# Tuning a minibinder against a PIN domain protein

Our target is a PIN domain-containing protein from Ligilactobacillus, or possibly one domain of it. The site is mostly helical, with hydrophobic side chains among polar and charged ones.

Here is the target: MAKVLVDTCVIVDILLNRQKFVDASYNAVSSLIRQGDTVYTTAKAMTDIFYIVHHSLHDNDKTKEVLLKLSKIYQILDTKKKDTLKAITSDVTDYEDAVMVETAISNEVDFILTRNIKDYRKAKIKIVSPADL

And here is our starting binder, a helical design of 92 residues: MDELMKMLKKLRKEMRKADKNFTKKDLKKLRKMAKELREALDEYEKKFNNGEVDGEKKGTKKQLKFLYDLMDWFLNVFEAILEAKKEKLEKQ

Computed backbone of the complex, before any changes:
Amino acid sequence: MAKVLVDTCVIVDILLNRQKFVDASYNAVSSLIRQGDTVYTTAKAMTDIFYIVHHSLHDNDKTKEVLLKLSKIYQILDTKKKDTLKAITSDVTDYEDAVMVETAISNEVDFILTRNIKDYRKAKIKIVSPADL
Amino acid sequence: MDELMKMLKKLRKEMRKADKNFTKKDLKKLRKMAKELREALDEYEKKFNNGEVDGEKKGTKKQLKFLYDLMDWFLNVFEAILEAKKEKLEKQ
Repeated sequence: MAKVLVDTCVIVDILLNRQKFVDASYNAVSSLIRQGDTVYTTAKAMTDIFYIVHHSLHDNDKTKEVLLKLSKIYQILDTKKKDTLKAITSDVTDYEDAVMVETAISNEVDFILTRNIKDYRKAKIKIVSPADL
Repeated sequence: MDELMKMLKKLRKEMRKADKNFTKKDLKKLRKMAKELREALDEYEKKFNNGEVDGEKKGTKKQLKFLYDLMDWFLNVFEAILEAKKEKLEKQ
């Protein structure tokens, strides 16, 4: 049974029904759940998801409800000081992506599920696209 | 659970078809489909709470709960998106 960190882009694909991506992203997460895998997000990602969803819904309480329901599905990993510091010297160029990679490594996540394969190219953890799952 | 997944797949497909030129007719159709899925999810939840669910073959009871939660989560946001689109259409 795998421990999978689901990148914010995949979660948002599902939440906002992004036409090009929603089917692959939903099917990937559903497949992981059906096989008994554990799906994660991070404490930092929760704040990003709030911002993105609130921009779409324009309603603070409805956005909080979305996050509450999300927390019933995804386990939330702590974003720790050490993750943020290790990210500074990471080979992963984008700092926020680097933080997610370090959080994944420190929590012994098996792979990160993301559409942004190129951005994670130098990550020292397995990266899987929803389409390839 | 399989029936719920089929209903959700149909809903996603119909939303994808309507996305480019979203009309009041599309809204009415999608709201009806969303209502039907909501009712089916509520019925499934009652059966799940009463211990009357399909469960043992492809998933544990925990896995079925997570799949239900995933569909409920999607539908909740989908319903909110439809409401936002309704308001936009009414301002036209």

Every structure and binding change we discuss is a computational prediction, and none is a laboratory measurement.

The binder meets the site mainly through helix 3, with help from helix 1. We compare each candidate with the parent sequence, meaning the best design so far, and a mutation carries forward only when its candidate becomes the parent.

## G59->Y

We begin in a binder loop, where G59 has no lasting contact with the target. With tyrosine there, predicted binding is much stronger, and this becomes the parent sequence.

Y59 lies against target R34, plausibly giving the arginine a broad surface that glycine cannot offer. Binder Q63 also trades its contact with target G36 for a hydrogen bond to the I33 backbone, and binder F66 reaches target I33 and I73.

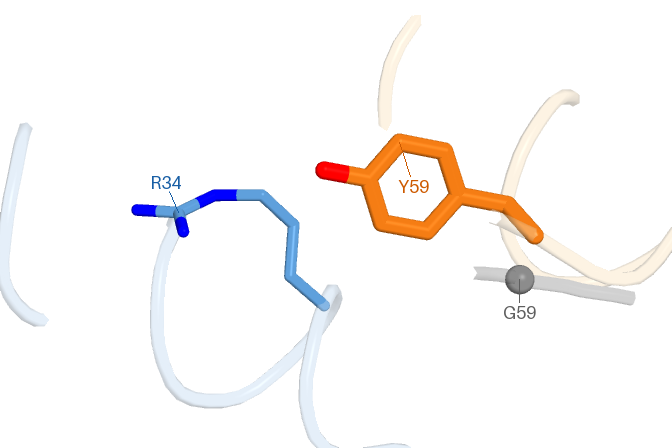
G59->Y beside target R34, with the old residue in gray, the new side chain in orange and target residues in blue. These views use one predicted model apiece and draw its polar contacts as dashes; the text goes by what most predictions agree on, which may be fewer bonds.

## R16->Q and L70->V

Binder R16 forms a salt bridge with target D23 and a backbone hydrogen bond with Q19, while binder L70 nestles among target Y26, V29, S30 and I73. Changing both is predicted to impair binding severely.

No reliable bound arrangement emerges. Losing the charge or shortening the hydrophobic side chain could each be responsible.

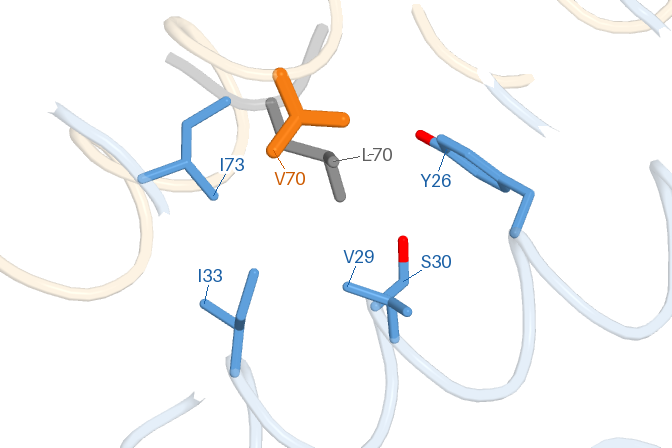
L70->V among target Y26, V29, S30, I33 and I73.

## L70->M and F74->W

Now binder L70 becomes methionine, and F74, which touches target N17 and Y26, becomes tryptophan. The candidate scores below the parent sequence.

M70 keeps leucine's partners, while W74 contacts target I14 and Y26 and hydrogen-bonds to the I14 backbone. These contacts do not explain the loss, and we cannot assign it to either mutation.

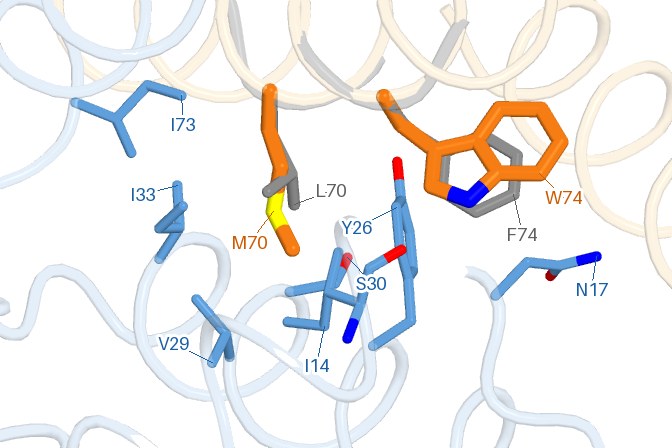
L70->M and F74->W with target residues including I14, N17, Y26 and I73.

## F66->L and D72->H

Binder F66 rests on target I33 and I73, and binder D72 pairs with the charge of target K69. With leucine and histidine in their places, predicted binding is weaker.

L66 still reaches both isoleucines, but H72 has no stable partner, and contacts elsewhere fall away, including binder R12 with target Y26. The missing salt bridge is a reasonable suspect, though it is not tested alone.

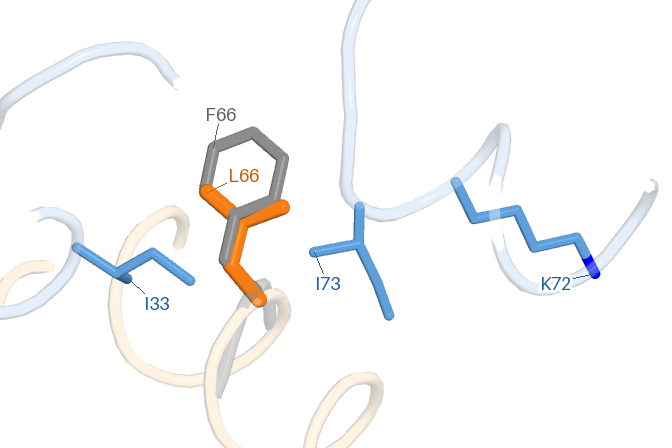
F66->L near target I33, K72 and I73.

## L67->V

Binder L67 sits against target I33 and R34. What happens with valine, one carbon smaller? The mutation is predicted to be highly damaging.

The binder can no longer be placed with confidence. Valine may fall short of the target, and its branching close to the backbone also suits a helix less well.

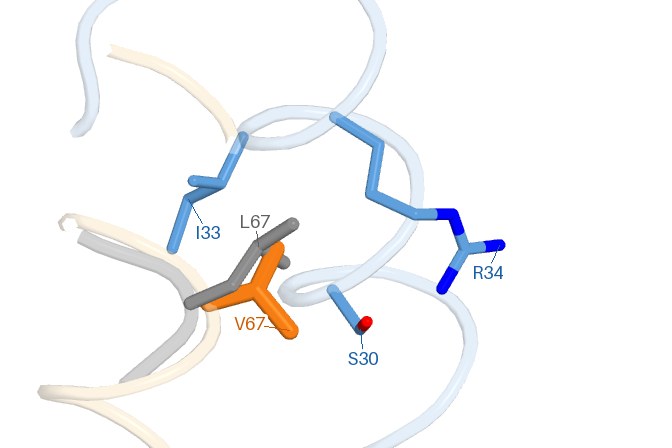
L67->V beside target S30, I33 and R34.

## L70->K

We return to binder L70, surrounded by target Y26, V29, S30 and I73, and substitute lysine. This candidate scores far below the parent sequence.

Again the bound arrangement is uncertain. The likely cost is putting a charge into a largely nonpolar pocket with no acidic partner.

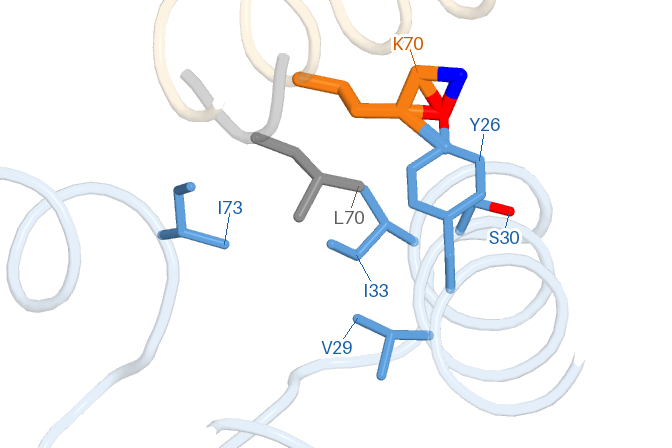
L70->K with target Y26, V29, S30, I33 and I73.

## R12->N

On helix 1, binder R12 makes a salt bridge with target D23, leans on Y26 and hydrogen-bonds to N27. Asparagine here is predicted to impair binding.

N12 exchanges those interactions for a hydrogen bond to target N17. A short, neutral amide apparently cannot replace arginine's reach and charge.

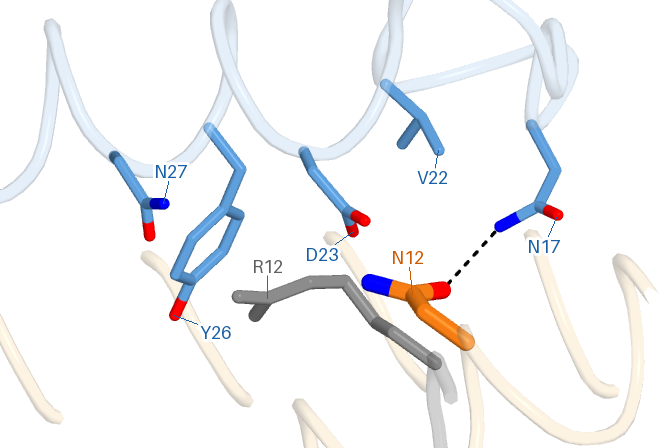
R12->N among target N17, V22, D23, Y26 and N27.

## A84->I

Late in helix 3, binder A84 makes no consistent contact with the target. Isoleucine at this position is predicted to improve binding, so it joins Y59 in the parent sequence.

I84 reaches target L57, which probably extends the hydrophobic interface to a spot that alanine leaves uncovered.

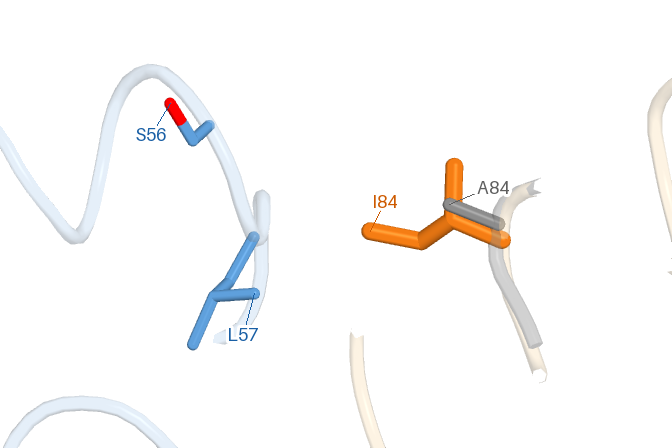
A84->I next to target S56 and L57.

## D19->R

Binder D19 touches target Q19, and arginine reverses its charge. Predicted binding is much weaker.

R19 finds no lasting partner, though that alone hardly explains so large a drop. Another positive charge near binder R12 and R16 might unsettle helix 1.

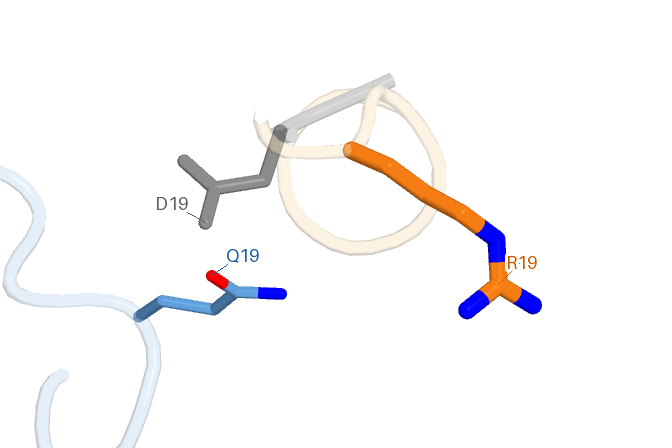
D19->R near target Q19.

## N76->K

Binder N76 hydrogen-bonds to target E65 and lies against K69. Replacing it with lysine is predicted to be very damaging.

K76 touches both residues and even forms a salt bridge with E65, while binder F74 loses target N17. Repulsion from target K69 may contribute, but the contacts leave the size of the loss unexplained.

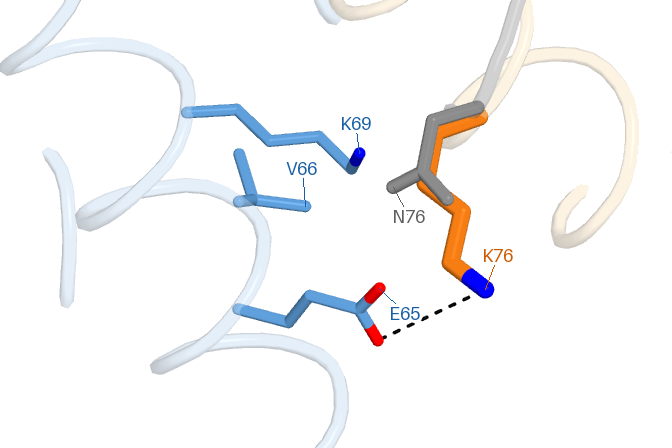
N76->K beside target E65, V66 and K69.

## I81->V

Next we trim binder I81, which contacts target L16, to valine. The candidate scores below the parent sequence.

V81 only grazes target L15 and N17. Binder W73 also loses its packing against target V66, and binder I84 loses target L57, suggesting that one missing methyl group loosens the fit along the helix.

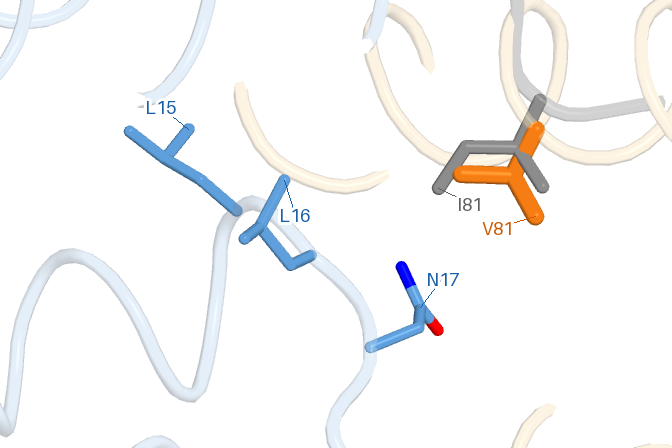
I81->V near target L15, L16 and N17.

## F66->L and F74->Q

Here two binder rings are replaced: F66, against target I33 and I73, and F74, against target N17 and Y26. The pair is predicted to be advantageous, and both mutations enter the parent sequence.

L66 keeps both isoleucines, while Q74 touches target I14 and hydrogen-bonds to its backbone. Helix 1 changes partners too. Binder D2 gains a salt bridge with target R34, binder R12 trades target N27 for N17 and V22, and binder D19 leaves target Q19.

Neither mutation can take the credit alone. Remember that L66, and a hydrogen bond from W74 to the same backbone, each appear in a candidate that scores below its parent. The benefit may lie in the wider rearrangement.

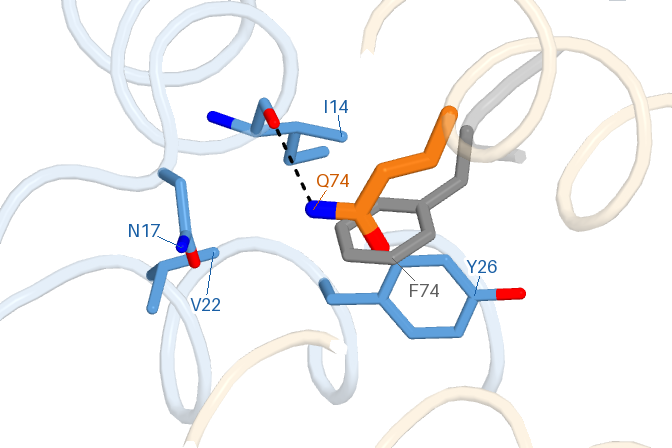
F74->Q among target I14, N17, V22 and Y26.

## D69->S

Binder D69 rests against target I73. Serine is predicted to be tolerated, with essentially no change, so the parent sequence stays.

S69 makes the same contact, which suggests that the negative charge contributes little here.

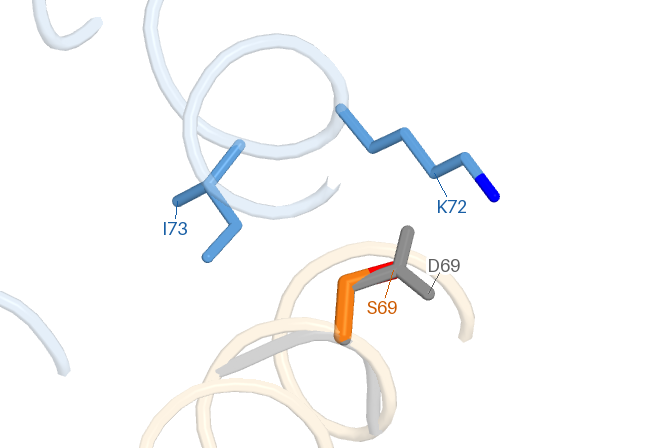
D69->S beside target K72 and I73.

## D69->M and N76->Y

Now we enlarge both binder D69, on target I73, and binder N76, on target K69. Predicted binding is about the same, and neither mutation is kept.

M69 adds target K72, and Y76 spreads over target K62, E65, V66 and K69. However, binder L70 loses target I73, and binder D72 loses its packing against target K69. The gains and losses may cancel.

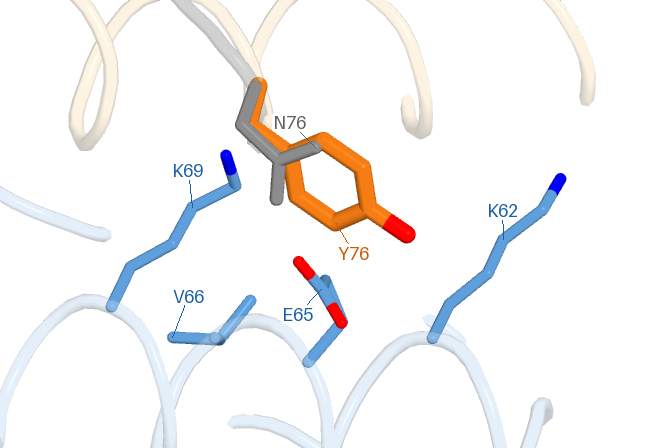
N76->Y with target K62, E65, V66 and K69.

## Q63->F

Binder Q63 hydrogen-bonds to the target backbone at I33 and R34. Phenylalanine in its place is predicted to impair binding.

F63 settles against target G36 instead. Its ring cannot supply those hydrogen bonds, which probably accounts for the loss.

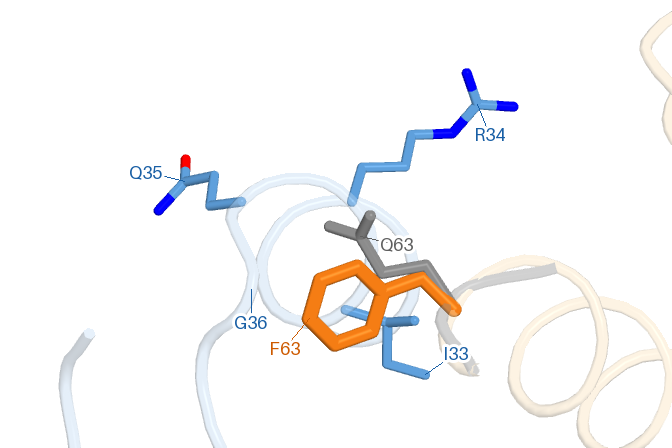
Q63->F near target I33, R34, Q35 and G36.

## E83->D

Binder E83 just brushes target K62. With the shorter aspartate, the candidate scores about level with the parent sequence, which we retain.

D83 forms a salt bridge with that lysine, while binder M5 loses target R34. An ion pair at the edge of the site may simply be worth little.

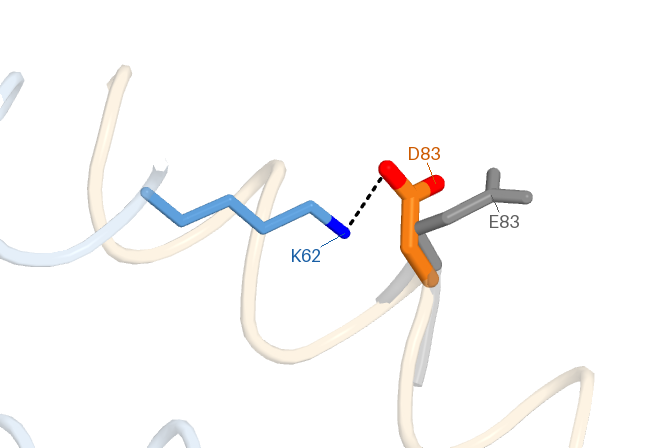
E83->D beside target K62.

## G59->Y, F66->L, F74->Q and A84->I together

The best design overall carries these four mutations. Its modelled interface is confident, and its predicted binding is much stronger than that of the starting design.

Here is its sequence: MDELMKMLKKLRKEMRKADKNFTKKDLKKLRKMAKELREALDEYEKKFNNGEVDGEKKYTKKQLKLLYDLMDWQLNVFEAILEIKKEKLEKQ

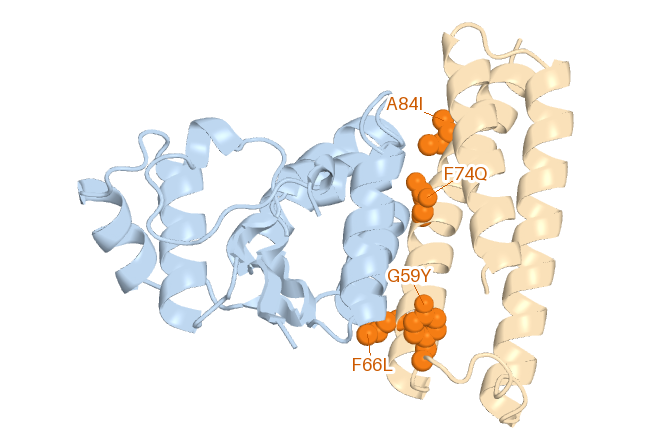
The whole final complex, with the target in pale blue, the binder in pale orange and the side chains that differ from the start as orange spheres.

## What this target wants from a binder

The predictions favor a hydrophobic face along binder helix 3. Leucine is preferred at 67, against target I33 and R34, and at 70, among target Y26, V29 and I73. Binder W73, never mutated here, sits in a broad hydrophobic patch that includes target I11, I14 and L15. Isoleucine is favored at binder 81 and 84, the latter reaching target L57, and tyrosine at binder 59 covers target R34.

Around that face, they favor well-placed polar groups: binder R12 pairing with target D23, and binder Q63 bonding to the target backbone. Binder D72 against target K69 is probably worth keeping, while binder L66 and Q74 are supported only as a pair. Binder positions 69 and 83 appear more forgiving.

The predictions argue against shrinking binder 67 or 81 to valine, against removing the polar interactions of R12 or Q63, and against positive charge at binder 19, 70 or 76. They also favor judging the interface as a whole, since a new salt bridge or a larger side chain does not by itself bring stronger predicted binding.